# A minibinder against the strands and loops of SoxZ

The binder covers a surface of SoxZ made of exposed β-strand edges, a hydrophobic patch of phenylalanine and methionine side chains, and the loops beside them. SoxZ is a protein of the thiosulfate oxidation carrier complex of Pseudomonadota, and the sequence used here may be one domain of it.

Target sequence: MARPTRILVPKTAKKGEVIEIKTIINHHMETGFRRDDVGRVIPRDIITRFRCTFGGEVVFAMELFTGIAANPFIAFTTVATESGELAFEWEDQNGEVTRATATISVA

Starting minibinder, 86 residues: GNPVRLRLPGGDIVILRIPDVRKDAVEREDRIVRFSFRHDGDLYEVALLLRFDDDDELYIAEIVVEVNGREVYRAVDVRFGQEDLQ

Computed backbone of the complex, before any changes:
């Protein structure tokens, strides 16, 4: 199953401006503590790491744990420095990575 | 949301909004959220120990901030949405 993402980044910013980046990934974040109708454990399936990079440098990174609810929303601020592409990665516990990008113009 | 607000040297404020947290999962396993970012060339690493109080409100039982591997800030019993942490 694809894991759809949504990223909100200001299209433009002034150099030195603090901007807020908002992200969400559609993911059920299954804890591994639930059981199905016949008592079987529903296997854990969670996003464990999130990373935002710009020009190959990590801008923000986060480790997620089993307590994070479905469709995790991660937002953070950073300082706008130059125009370019932001790259986003979500990694699950099996090492599968979902990637997305966004661009920003900085004056 | 669950904002964490950090006041950095030079007066800049960095805001992180932590995703929603389920109480039953938190009670069963480690409740540490870690994040990192760079600011003015320095690597900030933050660890949050999360708990629910008697009214089922999420709070930060302990926060530790390291800069370039050195602890620079520690606090206990911090509420989300309070004034900036230093």
């Amino acid at each position: 199953m694809a894991r759809p993402t949504r990223i909100l980044v200001p299209k433009t910013a002034k150099k030195g401006e603090v901007i807020e980046i908002k992200t969400i990934i559609n993911h059920h974040m299954e804890t591994g503590f639930r059981r199905d109708d016949v008592g079987r454990v529903i296997p854990r399936d969670i996003i464990t790491r999130f990373r935002c990079t710009f020009g190959g440098e990590v801008v923000f990174a986060m480790e997620l744990f089993t307590g994070i609810a479905a469709n995790p929303f991660i937002a953070f601020t950073t300082v706008a420095t130059e125009s370019g592409e932001l790259a986003f990665e979500w990694e699950d516990q099996n090492g599968e990575v979902t990637r997305a990008t966004a661009t920003i113009s900085v004056a | 949301g669950n904002p964490v607000r950090l006041r950095l040297p030079g007066g800049d404020i960095v805001i992180l909004r932590i995703p929603d947290v389920r109480k039953d999962a938190v009670e069963r396993e480690d409740r540490i959220v870690r994040f990192s970012f760079r600011h003015d060339g320095d690597l900030y690493e933050v660890a949050l120990l999360l708990r629910f109080d008697d009214d089922d409100e999420l709070y930060i039982a302990e926060i530790v901030v390291e800069v370039n591997g050195r602890e620079v800030y520690r606090a206990v019993d911090v509420r989300f949405g309070q004034e900036d942490l230093q």

All structures and binding effects here are computed, and however believable, none has been measured.

In the starting design, binder strand 2 pairs with the target backbone at A75 and T77, and strand 3 pairs with it at A61 and E63. Between those strands, the binder's loops and a short helix meet the target loops around F33 and F65. Each step makes one change to the parent, meaning the best design so far, and is judged against it.

## The loop and helix after strand 2

What happens with R22M? Binder R22 hydrogen-bonds to the backbone of target M29, T66 and I68, rests against T31 and A69, and pairs its own backbone with G67. The variant is predicted to bind far more weakly, and the change is dropped. No reliable bound arrangement emerges, which suggests that a nonpolar side chain is a poor match for this cluster of polar backbone groups.

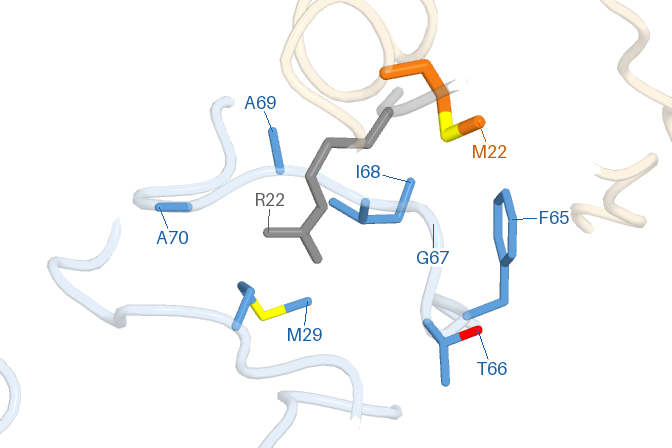
R22M laid onto the parent's pose, with the old side chain gray, the new one orange, and target M29 and F65 through A70 blue. Only one of the repeated predictions is pictured each time, with dashes for its possible hydrogen bonds; the text goes by what most predictions agree on, which may be fewer bonds.

How does V26L fare in the helix? Binder V26 lies against target F65. Predicted binding is about the same, so valine stays. Leucine meets the same ring, and its extra carbon apparently adds little.

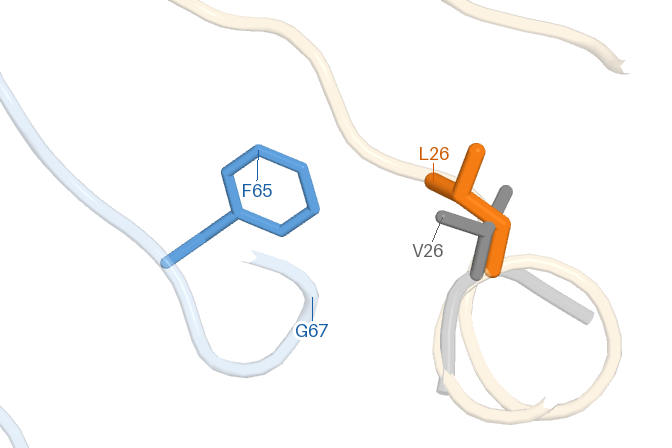
V26L beside target F65 and G67.

What does V21D do? Binder V21, in the loop, only grazes target F65, G67 and I68. The result is a large predicted loss, and the parent stands. The variant cannot be placed on the target with confidence. Valine may help shape the loop, and a charge would probably be costly to bury among these nonpolar neighbours.

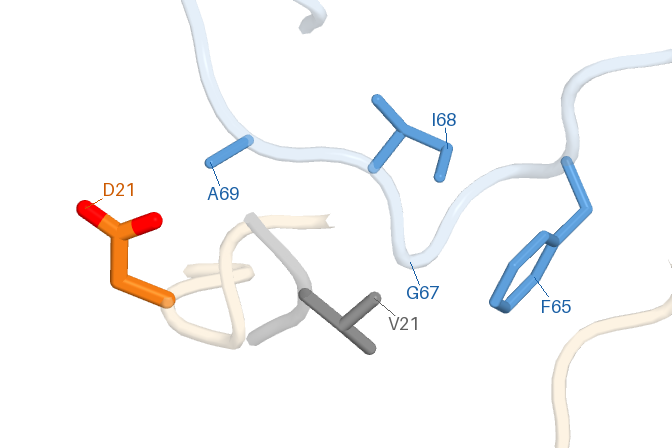
V21D laid onto the parent's pose, near target F65, G67, I68 and A69.

## The paired strands and the segment between them

Does R17V alter the fit of strand 2? Binder R17 forms a salt bridge with target E20 and both touches A75 and pairs with its backbone. Expected affinity is essentially unchanged, and arginine is retained. Valine gives up the salt bridge, keeps the A75 interactions and adds contact with target F73. Nonpolar contact from a strand-favoring residue may offset the lost charge pair.

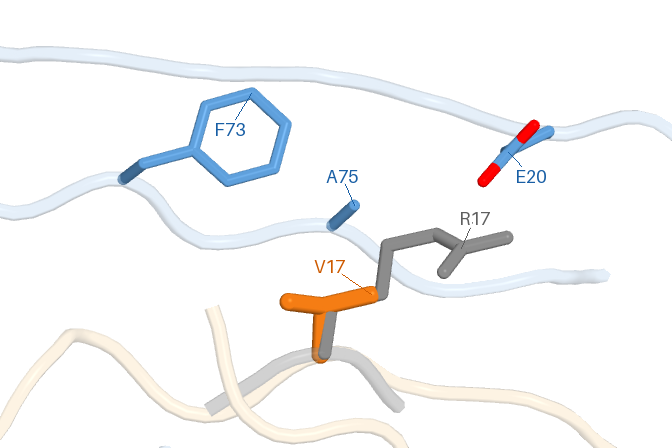
R17V with target E20, F73 and A75.

What follows from R22L? The parent's arginine reaches the backbone of target M29, T66 and I68. With leucine, predicted binding is much weaker, so the change is set aside. The binder adopts a different pose, in which L22 has no consistent contact with the target. As with methionine, the likely trouble is a hydrophobic group in a polar site.

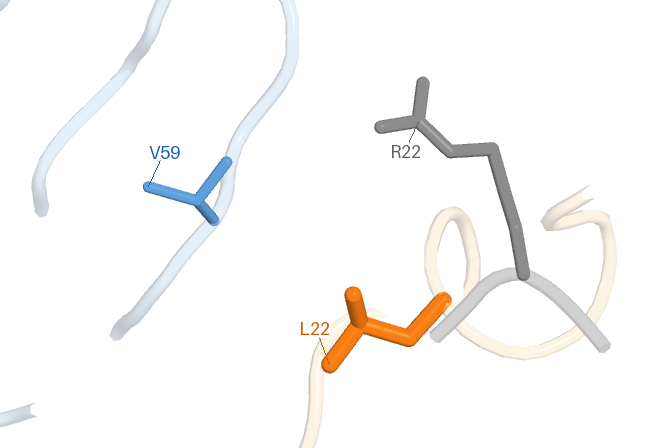
R22L with the parent laid onto the variant's pose, and target V59 drawn.

How does strand 3 respond to F37D? Binder F37 sits against target F60. This change is expected to reduce affinity and is not kept. Aspartate still touches F60, and binder R38 gains a backbone hydrogen bond with target V59. That bond apparently cannot make up for replacing an aromatic ring with a charge beside the hydrophobic patch.

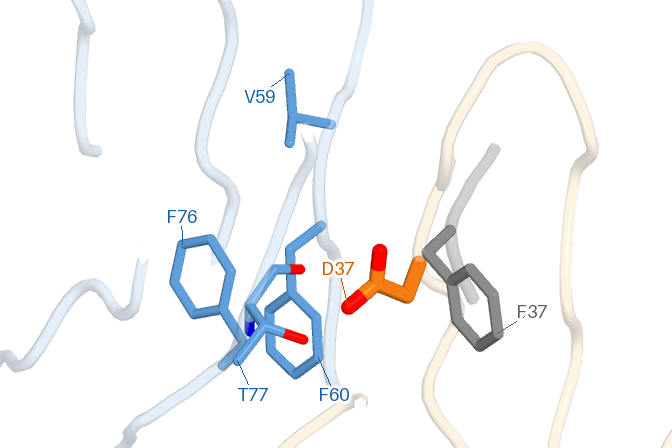
F37D among target V59, F60, F76 and T77.

What about a longer, flexible side chain, as in V26M? The binder's valine contacts target F65. There is no clear predicted gain or loss, and the parent remains. Methionine only brushes target F65 and G67, while binder V21 settles against F65. With leucine also tolerated, a snug fit at position 26 seems dispensable, perhaps because other binder residues cover the same ring.

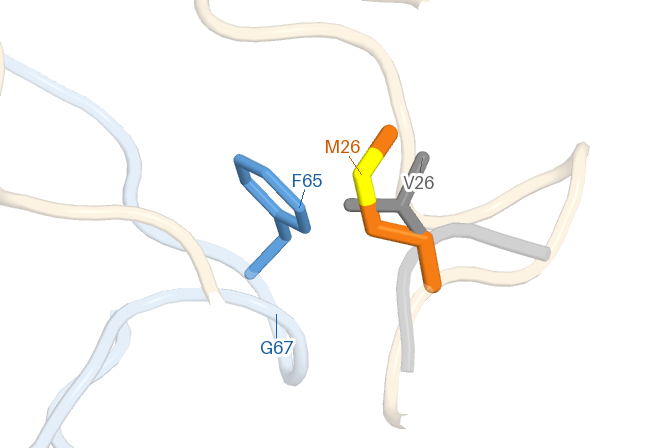
V26M beside target F65 and G67.

## The binder loop along target G67 to A69

Does removing a charge with D20N matter? Binder D20 makes a backbone-to-backbone hydrogen bond with target A69. The variant is predicted to bind about as tightly as the parent, which keeps its place. Asparagine makes the same bond, as one would expect of an interaction that does not use the side chain.

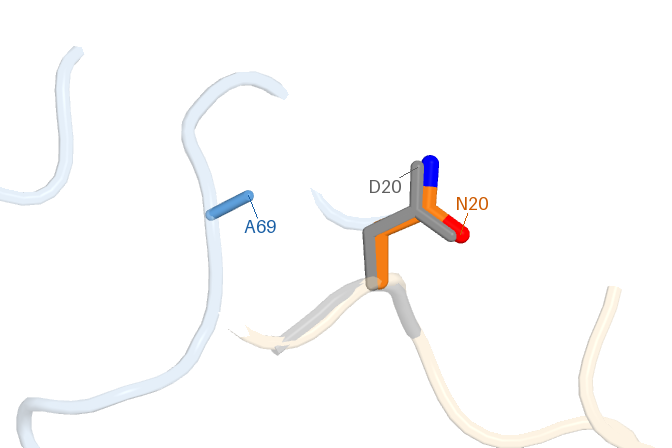
D20N next to target A69.

Where does R22N lead? Binder R22 bonds to the backbone of target M29, T66, G67 and I68 and leans on T31 and A69. Predicted binding holds about level, and arginine stays. Asparagine preserves the backbone pairing with G67 and the contact with A69, but not the rest. Since methionine and leucine both bring large predicted losses, polarity seems to matter more here than arginine's charge or reach.

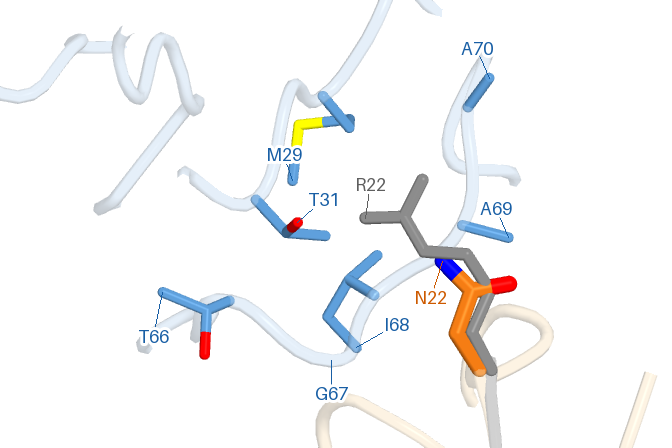
R22N with target M29, T31 and T66 through A70.

What is the effect of V21S? The parent's V21 makes only glancing contact with target F65, G67 and I68. Serine is expected to reduce affinity sharply and is not carried forward. The pose shifts, leaving S21 without a steady partner. Binder I15 loses its hydrogen bonds to target T77, and binder R17 loses its salt bridge to target E20. Charge cannot be the whole explanation at this position, because serine is neutral. More likely, valine's branched, nonpolar side chain holds the loop in a shape that the adjoining strand depends on.

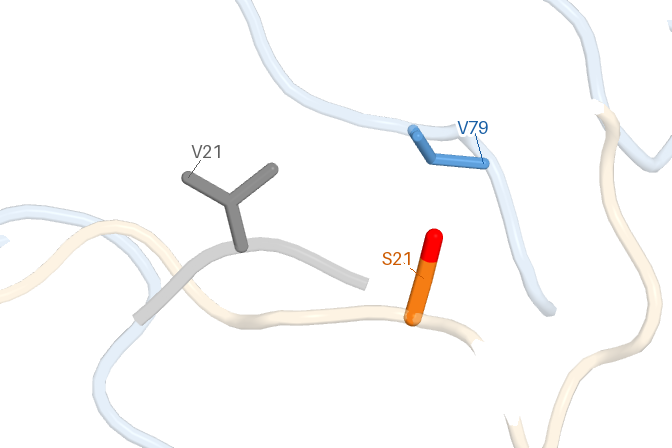
V21S with the parent laid onto the variant's pose, and target V79 drawn.

## Around target F65 and A69

What comes of R31A, in the loop before strand 3? Binder R31 scarcely reaches target F65. The variant is predicted to bind more tightly and becomes the parent. Alanine rests on F65, and binder V33 gains contact with target M62. Removing a long, charged side chain probably lets this region sit closer to the hydrophobic patch.

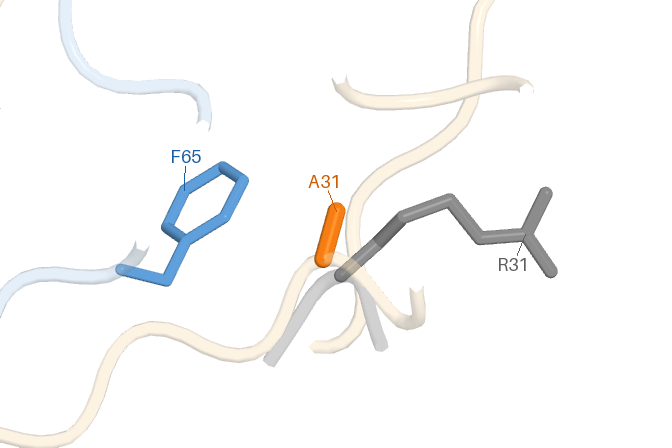
R31A beside target F65.

How is an aromatic ring received in D20Y? Binder D20 meets target A69 through a backbone hydrogen bond. Expected affinity hardly moves, so aspartate remains. Tyrosine keeps the bond and also lies against A69, while binder R22 makes a hydrogen bond to the target T66 backbone that the current parent lacks. Together with D20N, this suggests that position 20 contributes mainly through its backbone.

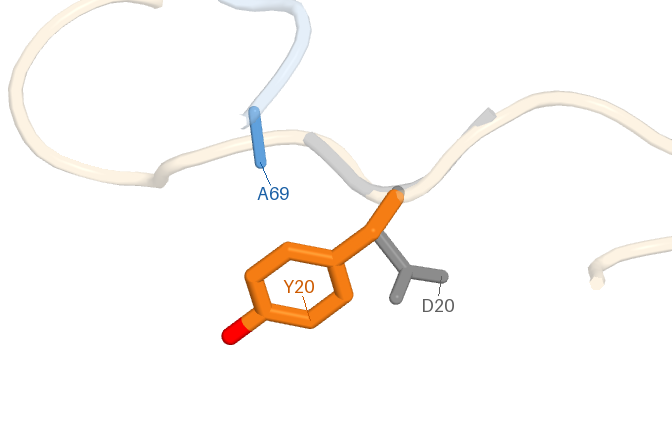
D20Y next to target A69.

## The hydrophobic patch and its strand edges

What does V33L do on strand 3? In the parent, binder V33 touches target M62 and F65. The change brings a predicted gain and is carried forward with R31A. Leucine has the same partners. Elsewhere, binder I15 gains contact with target T77 and binder L16 with target M62, while binder P19 and V26 lose touch with target I74 and F65, respectively. The larger side chain may fill the space between M62 and F65 more fully, though the contacts alone do not settle this.

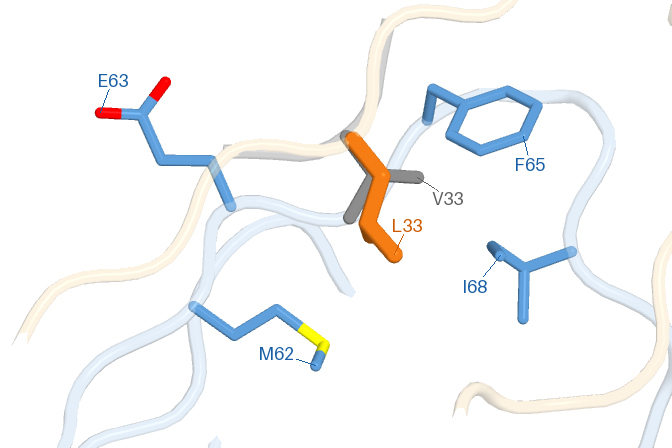
V33L among target M62, E63, F65 and I68.

Does A31G make a difference? Binder A31 places its methyl group against target F65. Predicted binding is much the same, and alanine is kept. Glycine has only faint contact with F65, binder V26 returns to that ring, and binder I15 no longer rests against target T77. The benefit of R31A may therefore owe more to removing arginine than to the methyl contact.

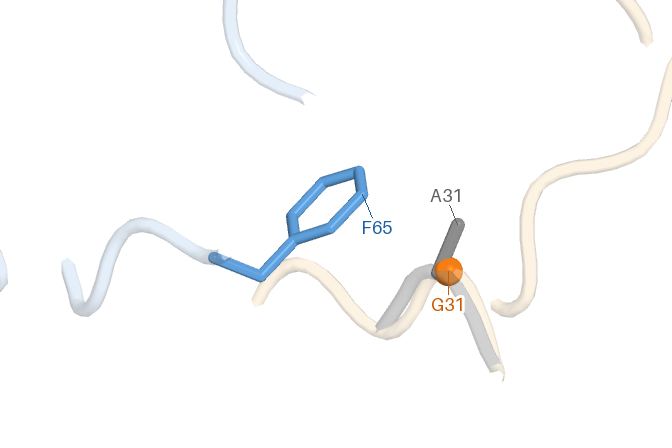
A31G beside target F65.

How does L16V play out on strand 2? Binder L16 contacts target F60 and M62. Predicted binding is stronger, making this variant the parent. Valine keeps F60 but lets go of M62. Binder R17 now touches target F73, binder P19 trades target F73 for I74, and binder R38 gains a backbone hydrogen bond with target V59. Binder I15 loses its packing against target T77. A shorter, β-branched residue suits a strand and may let the two sheets fit together more closely.

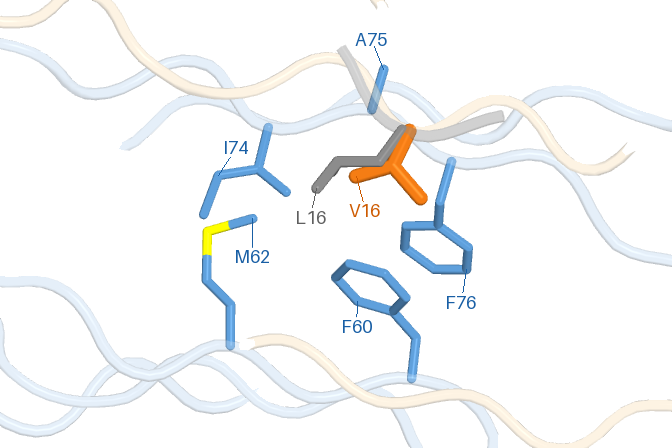
L16V with target F60, M62, I74, A75 and F76.

What happens when R34K swaps one positive side chain for another? Binder R34 pairs with the backbone of target E63 and lies alongside that residue. The change is predicted to be neutral for binding, so arginine stays. Lysine reproduces both interactions, probably because either long, basic side chain suits the neighbouring glutamate.

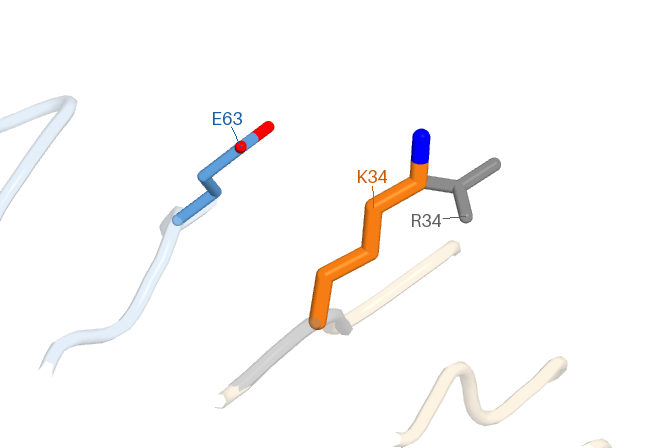
R34K next to target E63.

## The whole interface

The best design overall carries L16V/R31A/V33L. It is predicted to bind far more tightly than the starting design, and its interface is modelled with confidence.

Final sequence: GNPVRLRLPGGDIVIVRIPDVRKDAVEREDAILRFSFRHDGDLYEVALLLRFDDDDELYIAEIVVEVNGREVYRAVDVRFGQEDLQ

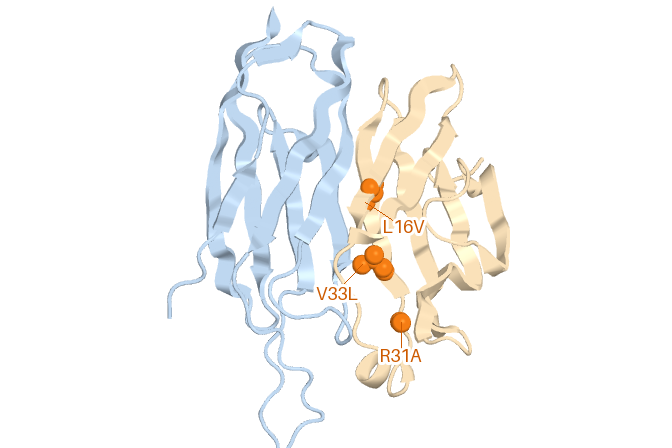
The final complex, with the target pale blue, the binder pale orange and the side chains changed by L16V/R31A/V33L as orange spheres.

The predictions favor a binder that pairs with both exposed strand edges of SoxZ. Binder I15 and R17 bond to the backbone of target T77 and A75, while binder R34, S36 and R38 do so with target E63, A61 and V59. Where the backbone makes the bond, there is often room for other side chains, such as valine at binder position 17, lysine at 34, and asparagine or tyrosine at loop position 20.

Over target F60, M62 and F65, the predictions favor nonpolar side chains of well-matched size: valine at binder position 16, leucine at 33, and a small residue in place of arginine at 31. Binder P19, F35 and L50 also cover this patch. Binder A25, R28 and E29 meet target F33, with E29 forming a salt bridge to target R44, although no step tests these residues.

In the binder loop facing target G67 to A69, the favored pairing is valine at 21 with a polar residue, arginine or asparagine, at 22. The choices to avoid, on these predictions, are aspartate or serine at 21, methionine or leucine at 22, and aspartate in place of the phenylalanine at 37.